Side-chain changes in a nanobody against a bacterial DUF3363 protein

The starting design is a nanobody (VHH) of 120 residues, modelled with all three CDR loops against a bacterial DUF3363 domain-containing protein, whose sequence here may be just one domain. Every structure and binding outcome below is computed, not measured in a laboratory.

Target sequence: MALRPCNRELAQAAKDIAADTGLAHRPVADGQRVAGIYRRSVMLASGRYTMLDDGMGFSLVPWKPVIEQRLGQQLAATVRGGGVSWEIGRQRGPAVG

Starting design: EVQLVESGGGLVQPGGSLRLSCTTSTSLDFIYLMGWYRQAPGKQRELVASINLAGNTAYADSMKGRFTISRDNARNTVFLEMNNLTTEDTAVYYCNAKLAVGRGSLEDYWGQGTQVTVSS

Predicted structure:
Amino acid sequence: MALRPCNRELAQAAKDIAADTGLAHRPVADGQRVAGIYRRSVMLASGRYTMLDDGMGFSLVPWKPVIEQRLGQQLAATVRGGGVSWEIGRQRGPAVG
Amino acid sequence: EVQLVESGGGLVQPGGSLRLSCTTSTSLDFIYLMGWYRQAPGKQRELVASINLAGNTAYADSMKGRFTISRDNARNTVFLEMNNLTTEDTAVYYCNAKLAVGRGSLEDYWGQGTQVTVSS
Repeated sequence: MALRPCNRELAQAAKDIAADTGLAHRPVADGQRVAGIYRRSVMLASGRYTMLDDGMGFSLVPWKPVIEQRLGQQLAATVRGGGVSWEIGRQRGPAVG
Repeated sequence: EVQLVESGGGLVQPGGSLRLSCTTSTSLDFIYLMGWYRQAPGKQRELVASINLAGNTAYADSMKGRFTISRDNARNTVFLEMNNLTTEDTAVYYCNAKLAVGRGSLEDYWGQGTQVTVSS
């Protein structure tokens, strides 16, 4: 129940993408961190969604203007409460490695 | 260029277990997707398990419940724990790393492979 609009709309978009790409849809749970290549976006009545291709399938994640110029790049996000927090940066912050 | 070094392969009896390791030359945080593949003689290379930057995993249906992929970021290492092995699991196992290089493209890096032989 992550979406305010009808789940049919998002489910249909997922089916269309799966048929077009051959990738399995991997639904995103609340609070889940997801990562993948930003392949495309889709405009639904409920808003714009991002297709992240993680090599094992794809997830649909709410789009935000901060990723407008990142088509084709690896991105990561956490989906919570119907919103999204995109991890953006050319360099990692305080880097681990 | 990313270098991958597999280890842990060998000869094991049916029903046995092995743990494969793949150590990378770069931080796992830079790698979009790590995976284990295998190739038996005369067969196509097939995916066994994958783990992505976020820690999400996927397994081929035939390996479900028997194989576990995991990662240790501090050691730049990805593991494949294989249990209840059968002769059908005999293959060369390859570690794969995929890095995003822009515009949706990926670069694949492969290890040398490690032989797993399941034989009584």

Residues are numbered sequentially along each chain, not by an antibody scheme. In CDR1, Tyr32 lies across target Gly36, Ile37, Gln74 and the Asp53–Gly55 stretch, with Leu33 beside target Gly55 and Met56. In CDR2, Leu53 and Ala54 rest on the target's Arg33–Ala35 strand. In CDR3, Ala100 and Leu106 meet target Ile37, while Gly104 makes backbone hydrogen bonds to target Arg39 and Gly72. Each candidate is compared with the working design, the best so far.

1. What does L33F + A54G do, enlarging a CDR1 side chain and removing one in CDR2? Result: Predicted affinity falls. Leu33 lies against target Gly55 and Met56, and Ala54 against target Arg33 and Val34, but the candidate has no reliable pose to compare. Phenylalanine may crowd the first site, or glycine may loosen the second. The starting design stays.

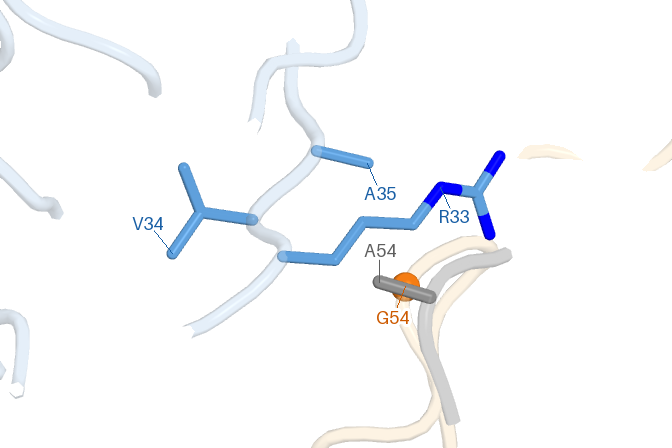
A54G laid onto the earlier design's pose near target Arg33, Val34 and Ala35, with the old side chain gray, the new one orange and target residues blue. In every panel, a dashed line is a polar contact in that particular model; a bond that most other predictions lack is treated as absent in the text.

2. How does Y32T, a small polar residue for a CDR1 aromatic, fare? Result: Predicted affinity rises sharply. Thr32 gives up most of tyrosine's contacts, including hydrogen bonds to the target's Asp53 and Gly55 backbone, but touches target Asp54 and hydrogen-bonds to Gln74. Elsewhere, binder Asp29 gains a salt bridge to target Arg90 and binder Val101 reaches target Val96, while Gly104 loses its bond to target Gly72. Removing the ring may let the loops settle better. This becomes the working design.

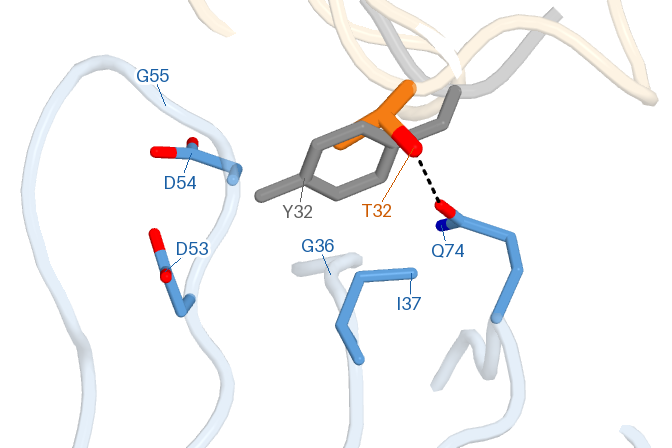
Y32T with target Gly36, Ile37, Asp53, Asp54, Gly55 and Gln74.

3. What follows from N52H + A54K, both in CDR2? Result: The pair is strongly disfavored by the calculation. In the working design, Asn52 hydrogen-bonds to target Asp54 and touches Met56. Histidine may not reproduce that geometry, and lysine would replace a methyl group with a long cation near target Arg33. With no dependable pose, both explanations are guesses. Neither change is kept.

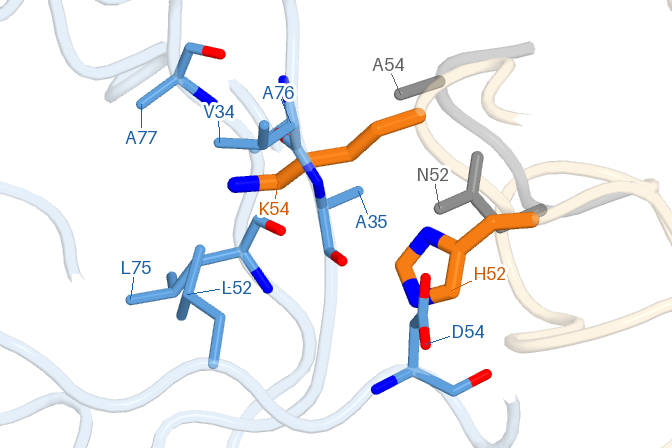
N52H + A54K laid onto the earlier design's pose near target Val34, Ala35, Asp54 and Ala76.

4. What about F30R + L53I + T57A + G104Y, spanning all three loops? Result: The set is predicted to impair binding severely. No convincing pose emerges. Phe30 had covered target Gly93 and Pro94, a surface better suited to a ring than a charge. Leu53, Thr57 and Gly104 had made backbone hydrogen bonds to target Arg33, Arg26 and Arg39, respectively. Any of the four could be responsible, and all are dropped.

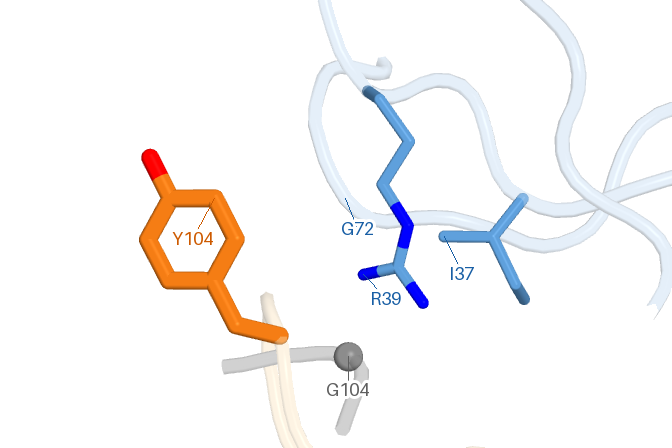
G104Y laid onto the earlier design's pose near target Ile37, Arg39 and Gly72.

5. Where does T32I + L106S lead, with CDR1 less polar and CDR3 more so? Result: Predicted affinity decreases steeply. Isoleucine lacks the hydroxyl of Thr32, which hydrogen-bonds to target Gln74, and serine cannot offer target Ile37 the nonpolar surface that Leu106 does. The candidate's placement is too uncertain to show which matters. The working design stands.

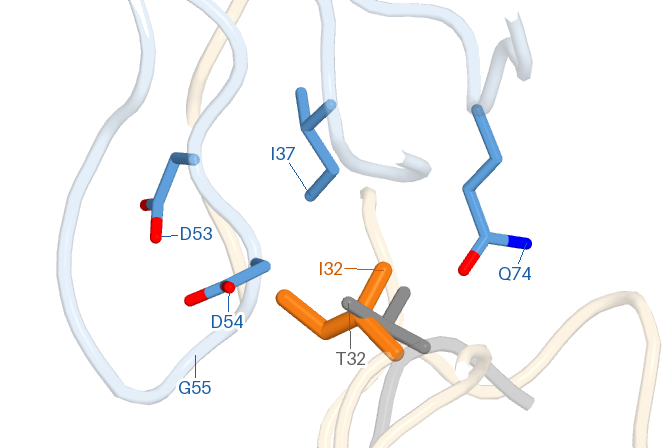
T32I with target Ile37, Asp53, Asp54, Gly55 and Gln74.

6. How does CDR2 respond to L53V + N56S + T57K + A58K? Result: The combination is expected to reduce affinity. Val53 keeps the backbone bond to target Arg33 and the contact with Ala35, but no longer reaches Gln74. Ser56 and Lys57 lose their predecessors' hydrogen bonds to target Arg33 and Arg26, while Lys58 still meets target Met56. Binder Asp29 also loses its salt bridge. These losses plausibly add up, and the set is discarded.

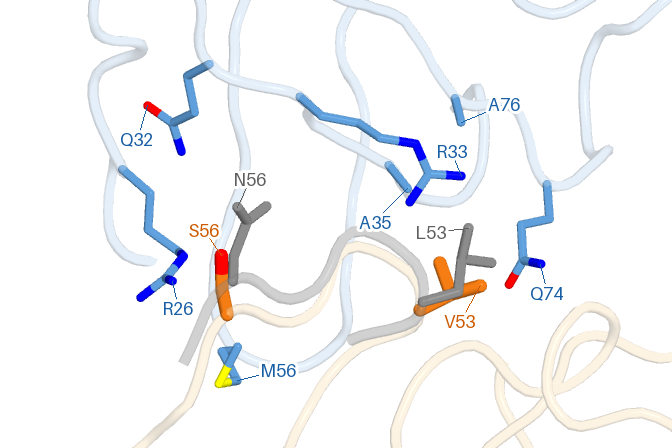
L53V + N56S with target Arg26, Gln32, Arg33, Ala35, Met56 and Gln74.

7. What happens with G102N alone, in CDR3? Result: Predicted affinity is essentially unchanged. Gly102 only grazes target Val96, and Asn102 only grazes target Gly97, so this position seems peripheral. Binder Gly104 regains its backbone bond to target Gly72 without evident benefit. The working design keeps glycine.

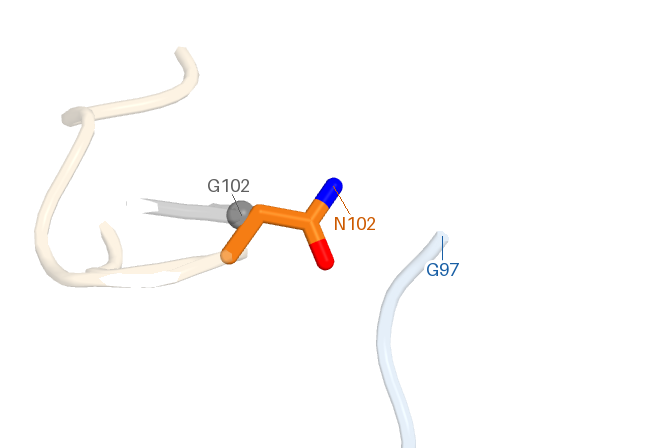
G102N with target Gly97.

8. What is the effect of L53K + L99F + R103W + L106R in CDR2 and CDR3? Result: Predicted affinity falls a long way. No trustworthy pose is found. Leu99 and Arg103 had little or no target contact, whereas Leu53 and Leu106 lay against target Ala35 and Ile37, respectively. Placing charges on those nonpolar spots is a plausible cause, though the new aromatics could also disturb CDR3. Nothing is carried forward.

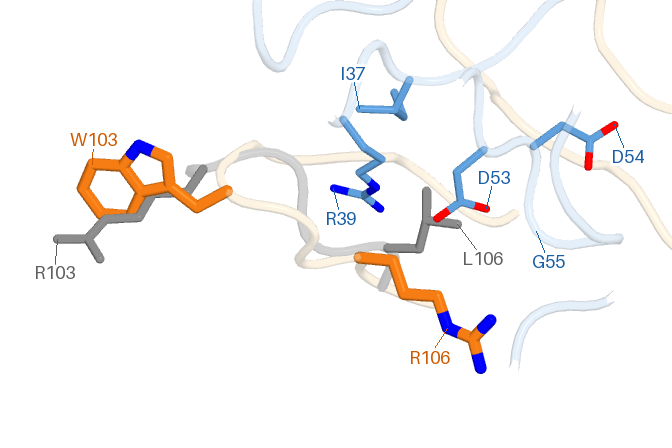
R103W + L106R laid onto the earlier design's pose near target Ile37, Arg39 and Asp53–Gly55.

9. How does I31F, an added ring in CDR1, compare? Result: The calculation shows no real preference. Ile31 has no consistent target contact, and Phe31 merely brushes target Gln74, while binder Ala100 loses touch with target Ile37. The ring apparently finds little to cover, and Ile31 stays.

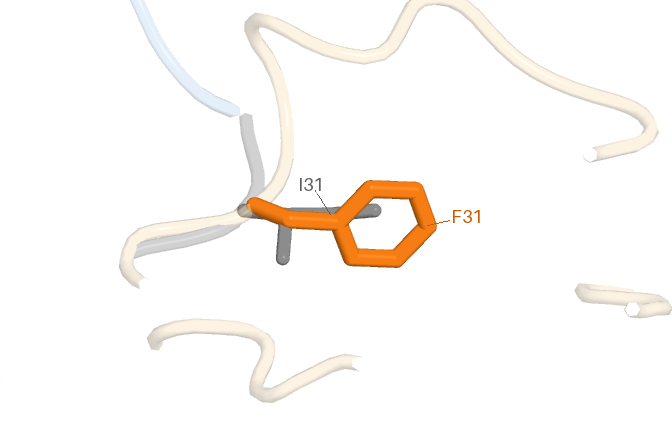
I31F, with no target residue close enough to be drawn.

10. What comes of T32L + S50N + V101G + E107Y, across the three loops? Result: The set is predicted to improve binding. Leu32 trades threonine's hydrogen bond for broader packing against target Gly36, Ile37, Asp54 and Gln74. Tyr107 covers target Val96 and Gly97, where glutamate had no stable contact, while Gly101 largely lets go of Val96. Asn50 meets target Met56 as serine did. Binder Thr26 gains target Pro94, and Asn52 packs less against target Asp54. Added nonpolar contact may explain the gain, though no single change can be credited. All four enter the working design.

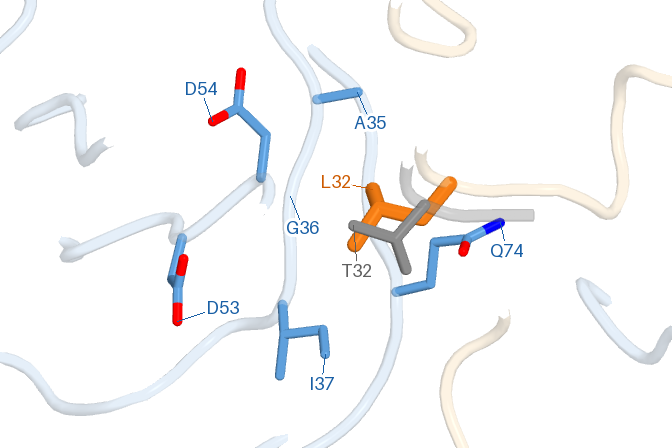
T32L with target Ala35, Gly36, Ile37, Asp53, Asp54 and Gln74.

11. What does L33P + G102E + G104V + L106W do to CDR1 and CDR3? Result: It is expected to reduce affinity greatly. Trp106 extends from target Ile37 to Asp53–Gly55 and hydrogen-bonds to Asp53, while Glu102 hardly engages. However, Pro33 loses target Met56, Val104 loses the backbone bond to target Gly72, and binder Leu32 and Tyr107 each shed a contact. The larger side chains may displace their neighbors, or proline may distort CDR1. The set is dropped.

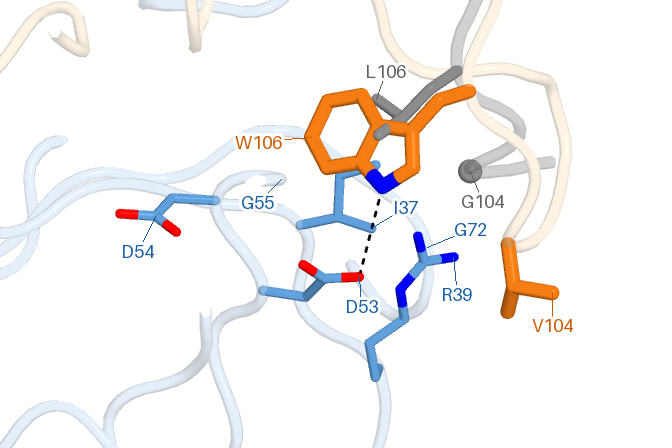
L106W + G104V with target Ile37, Arg39, Asp53–Gly55 and Gly72.

12. And I31F + L32Y + L33N + N56R, in CDR1 and CDR2? Result: The calculation disfavors this candidate heavily. Phe31 stays marginal, and Tyr32 lacks leucine's contact with target Gly36. Asn33 exchanges packing against target Gly55 and Met56 for a hydrogen bond to the Asp54 backbone. Arg56 bonds to target Arg26, Pro27 and Ser59 instead of Arg33, but brings its positive charge close to Arg26. Binder Gly104 also loses its bond to target Arg39. Repulsion and lost packing may outweigh the new bonds. The working design is retained.

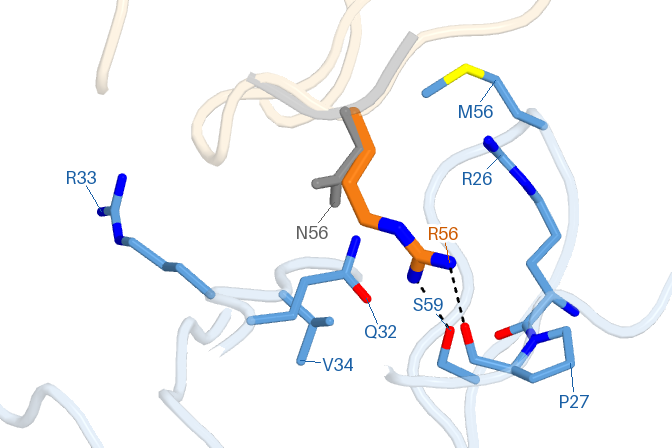
N56R with target Arg26, Pro27, Gln32, Arg33, Val34 and Ser59.

13. How does N56Y + A100P, in CDR2 and CDR3, turn out? Result: Predicted affinity decreases markedly. Tyr56 leans on target Arg26 and Met56 but forfeits asparagine's hydrogen bond to the target Arg33 backbone, and neighboring Thr57 loses its bond to Arg26. Pro100 keeps target Ile37 and adds Gln74. The broken CDR2 bonds are a likely cost, although proline could also strain CDR3. Neither is adopted.

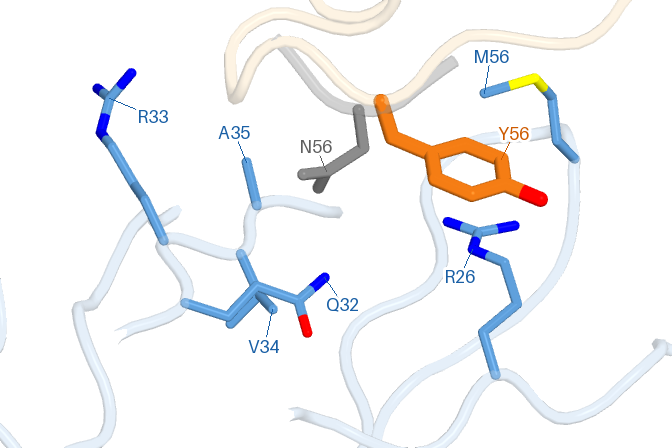
N56Y with target Arg26, Gln32, Arg33, Val34 and Met56.

14. What should we expect from A54Y + G102N + S105D + L106F, in CDR2 and CDR3? Result: Predicted affinity falls. Tyr54 hydrogen-bonds to target Arg33 and Glu87 and adds contact with Ala35 and Ala76. Phe106 spreads from target Ile37 to Asp53 and Gly55, while Asn102 and Asp105 contribute little. Yet binder Leu53 loses its bond to target Arg33 and its contact with Gln74, and binder Thr26 leaves target Pro94. The rings may gain contacts at their neighbors' expense. All four are set aside.

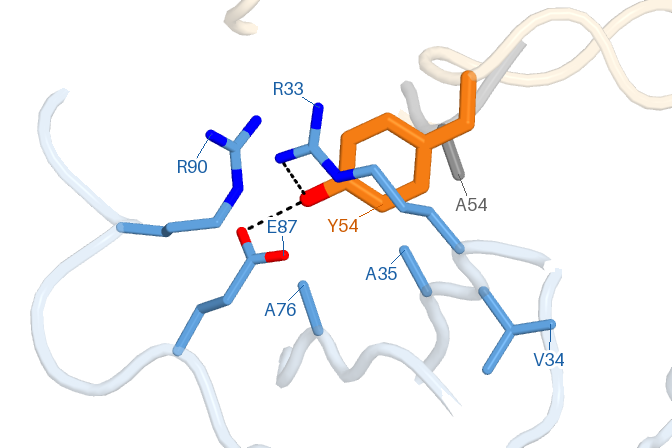
A54Y with target Arg33, Val34, Ala35, Ala76 and Glu87.

15. What about N56H + G104F, a ring each in CDR2 and CDR3? Result: The pair is predicted to impair binding substantially. It yields no reliable pose. Asn56 had bonded to the target Arg33 backbone, and Gly104 to target Arg39 and Gly72. Histidine may not fit the first arrangement, and phenylalanine may obstruct a close backbone approach in the second. The working design is unchanged.

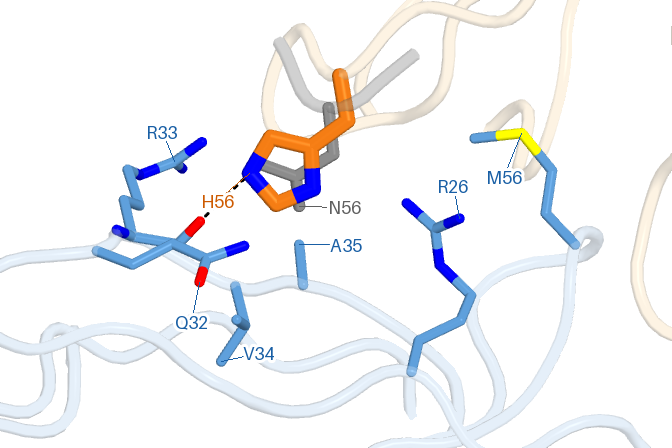
N56H with target Arg26, Gln32, Arg33, Val34 and Met56.

16. How does L53I + A58K, within CDR2, compare? Result: It is disfavored by the calculation. Ile53 retains target Arg33 and Ala35 but loses Gln74, as valine did in candidate 6, which suggests that leucine's shape matters. Lys58 rests against target Met56, though it adds positive charge where alanine lay near target Arg26. Both candidates contain A58K, so the causes cannot be separated. Neither change is kept.

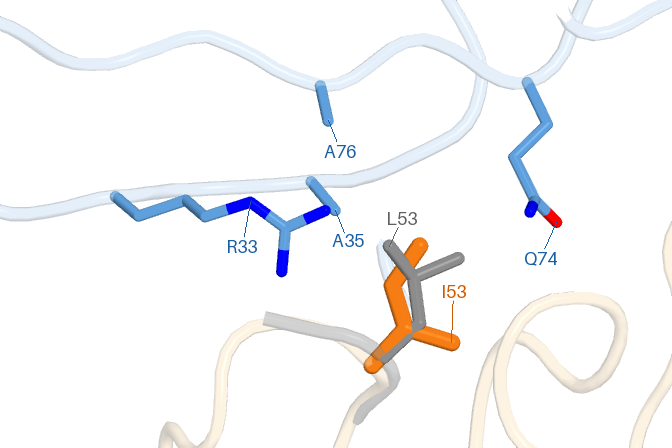
L53I with target Arg33, Ala35, Gln74 and Ala76.

17. What does G102N + L106V do within CDR3? Result: The pair is expected to enhance affinity. Asn102, like glycine, only skims target Gly72. Val106 touches target Ile37 and Arg39 lightly, where leucine sat firmly against Ile37, and binder Leu32 gains a backbone hydrogen bond to target Gln74. G102N was neutral in an earlier working design, so valine is the likelier contributor, perhaps by leaving CDR1 room to settle. Both changes are carried forward.

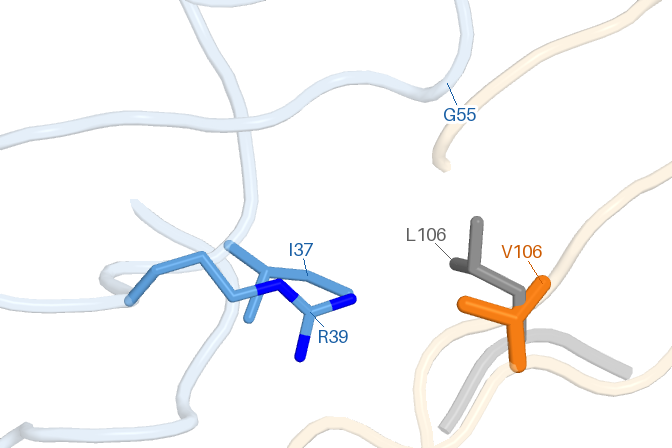
L106V with target Ile37, Arg39 and Gly55.

Candidate 17 is the best design overall. It differs from the start by Y32L + S50N + V101G + G102N + L106V + E107Y, its interface is modelled with confidence, and its predicted affinity is far higher.

Final design: EVQLVESGGGLVQPGGSLRLSCTTSTSLDFILLMGWYRQAPGKQRELVANINLAGNTAYADSMKGRFTISRDNARNTVFLEMNNLTTEDTAVYYCNAKLAGNRGSVYDYWGQGTQVTVSS

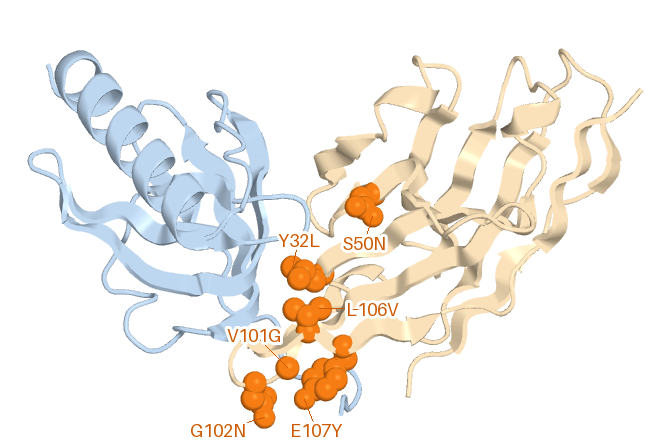
The whole final complex, with the target pale blue, the binder pale orange and side chains that differ from the start as orange spheres.

What does this target want from a binder? Around target Gly36, Ile37 and Gln74, the predictions favor moderate size. Binder position 32 does much better with threonine than tyrosine, and leucine serves in the best design. Position 106 suits valine or leucine, with a small Ala100 also meeting Ile37.

Along the target's Arg33–Ala35 strand, the predictions favor keeping CDR2's packing and hydrogen bonds: Leu53 for reach, a small Ala54, Asn56 for the target Arg33 backbone and Thr57 for target Arg26. Binder Asn52 bonds to target Asp54 and, with Leu33, Asn50 and Ala58, surrounds target Met56. Gly104 lets the binder backbone meet target Arg39 and Gly72. The target's Arg92–Gly97 tail takes largely nonpolar cover from binder Val2, Thr26, Phe30, Leu99 and Tyr107.

The predictions argue against new positive charges in CDR2, near target Arg26 and Arg33, against replacing Asn56 or Gly104, and against rings at binder positions 54 and 106. These cautions come from combined changes, so each is tentative. Overall, they favor side chains that fit while preserving their neighbors' hydrogen bonds over those that simply touch more of the target.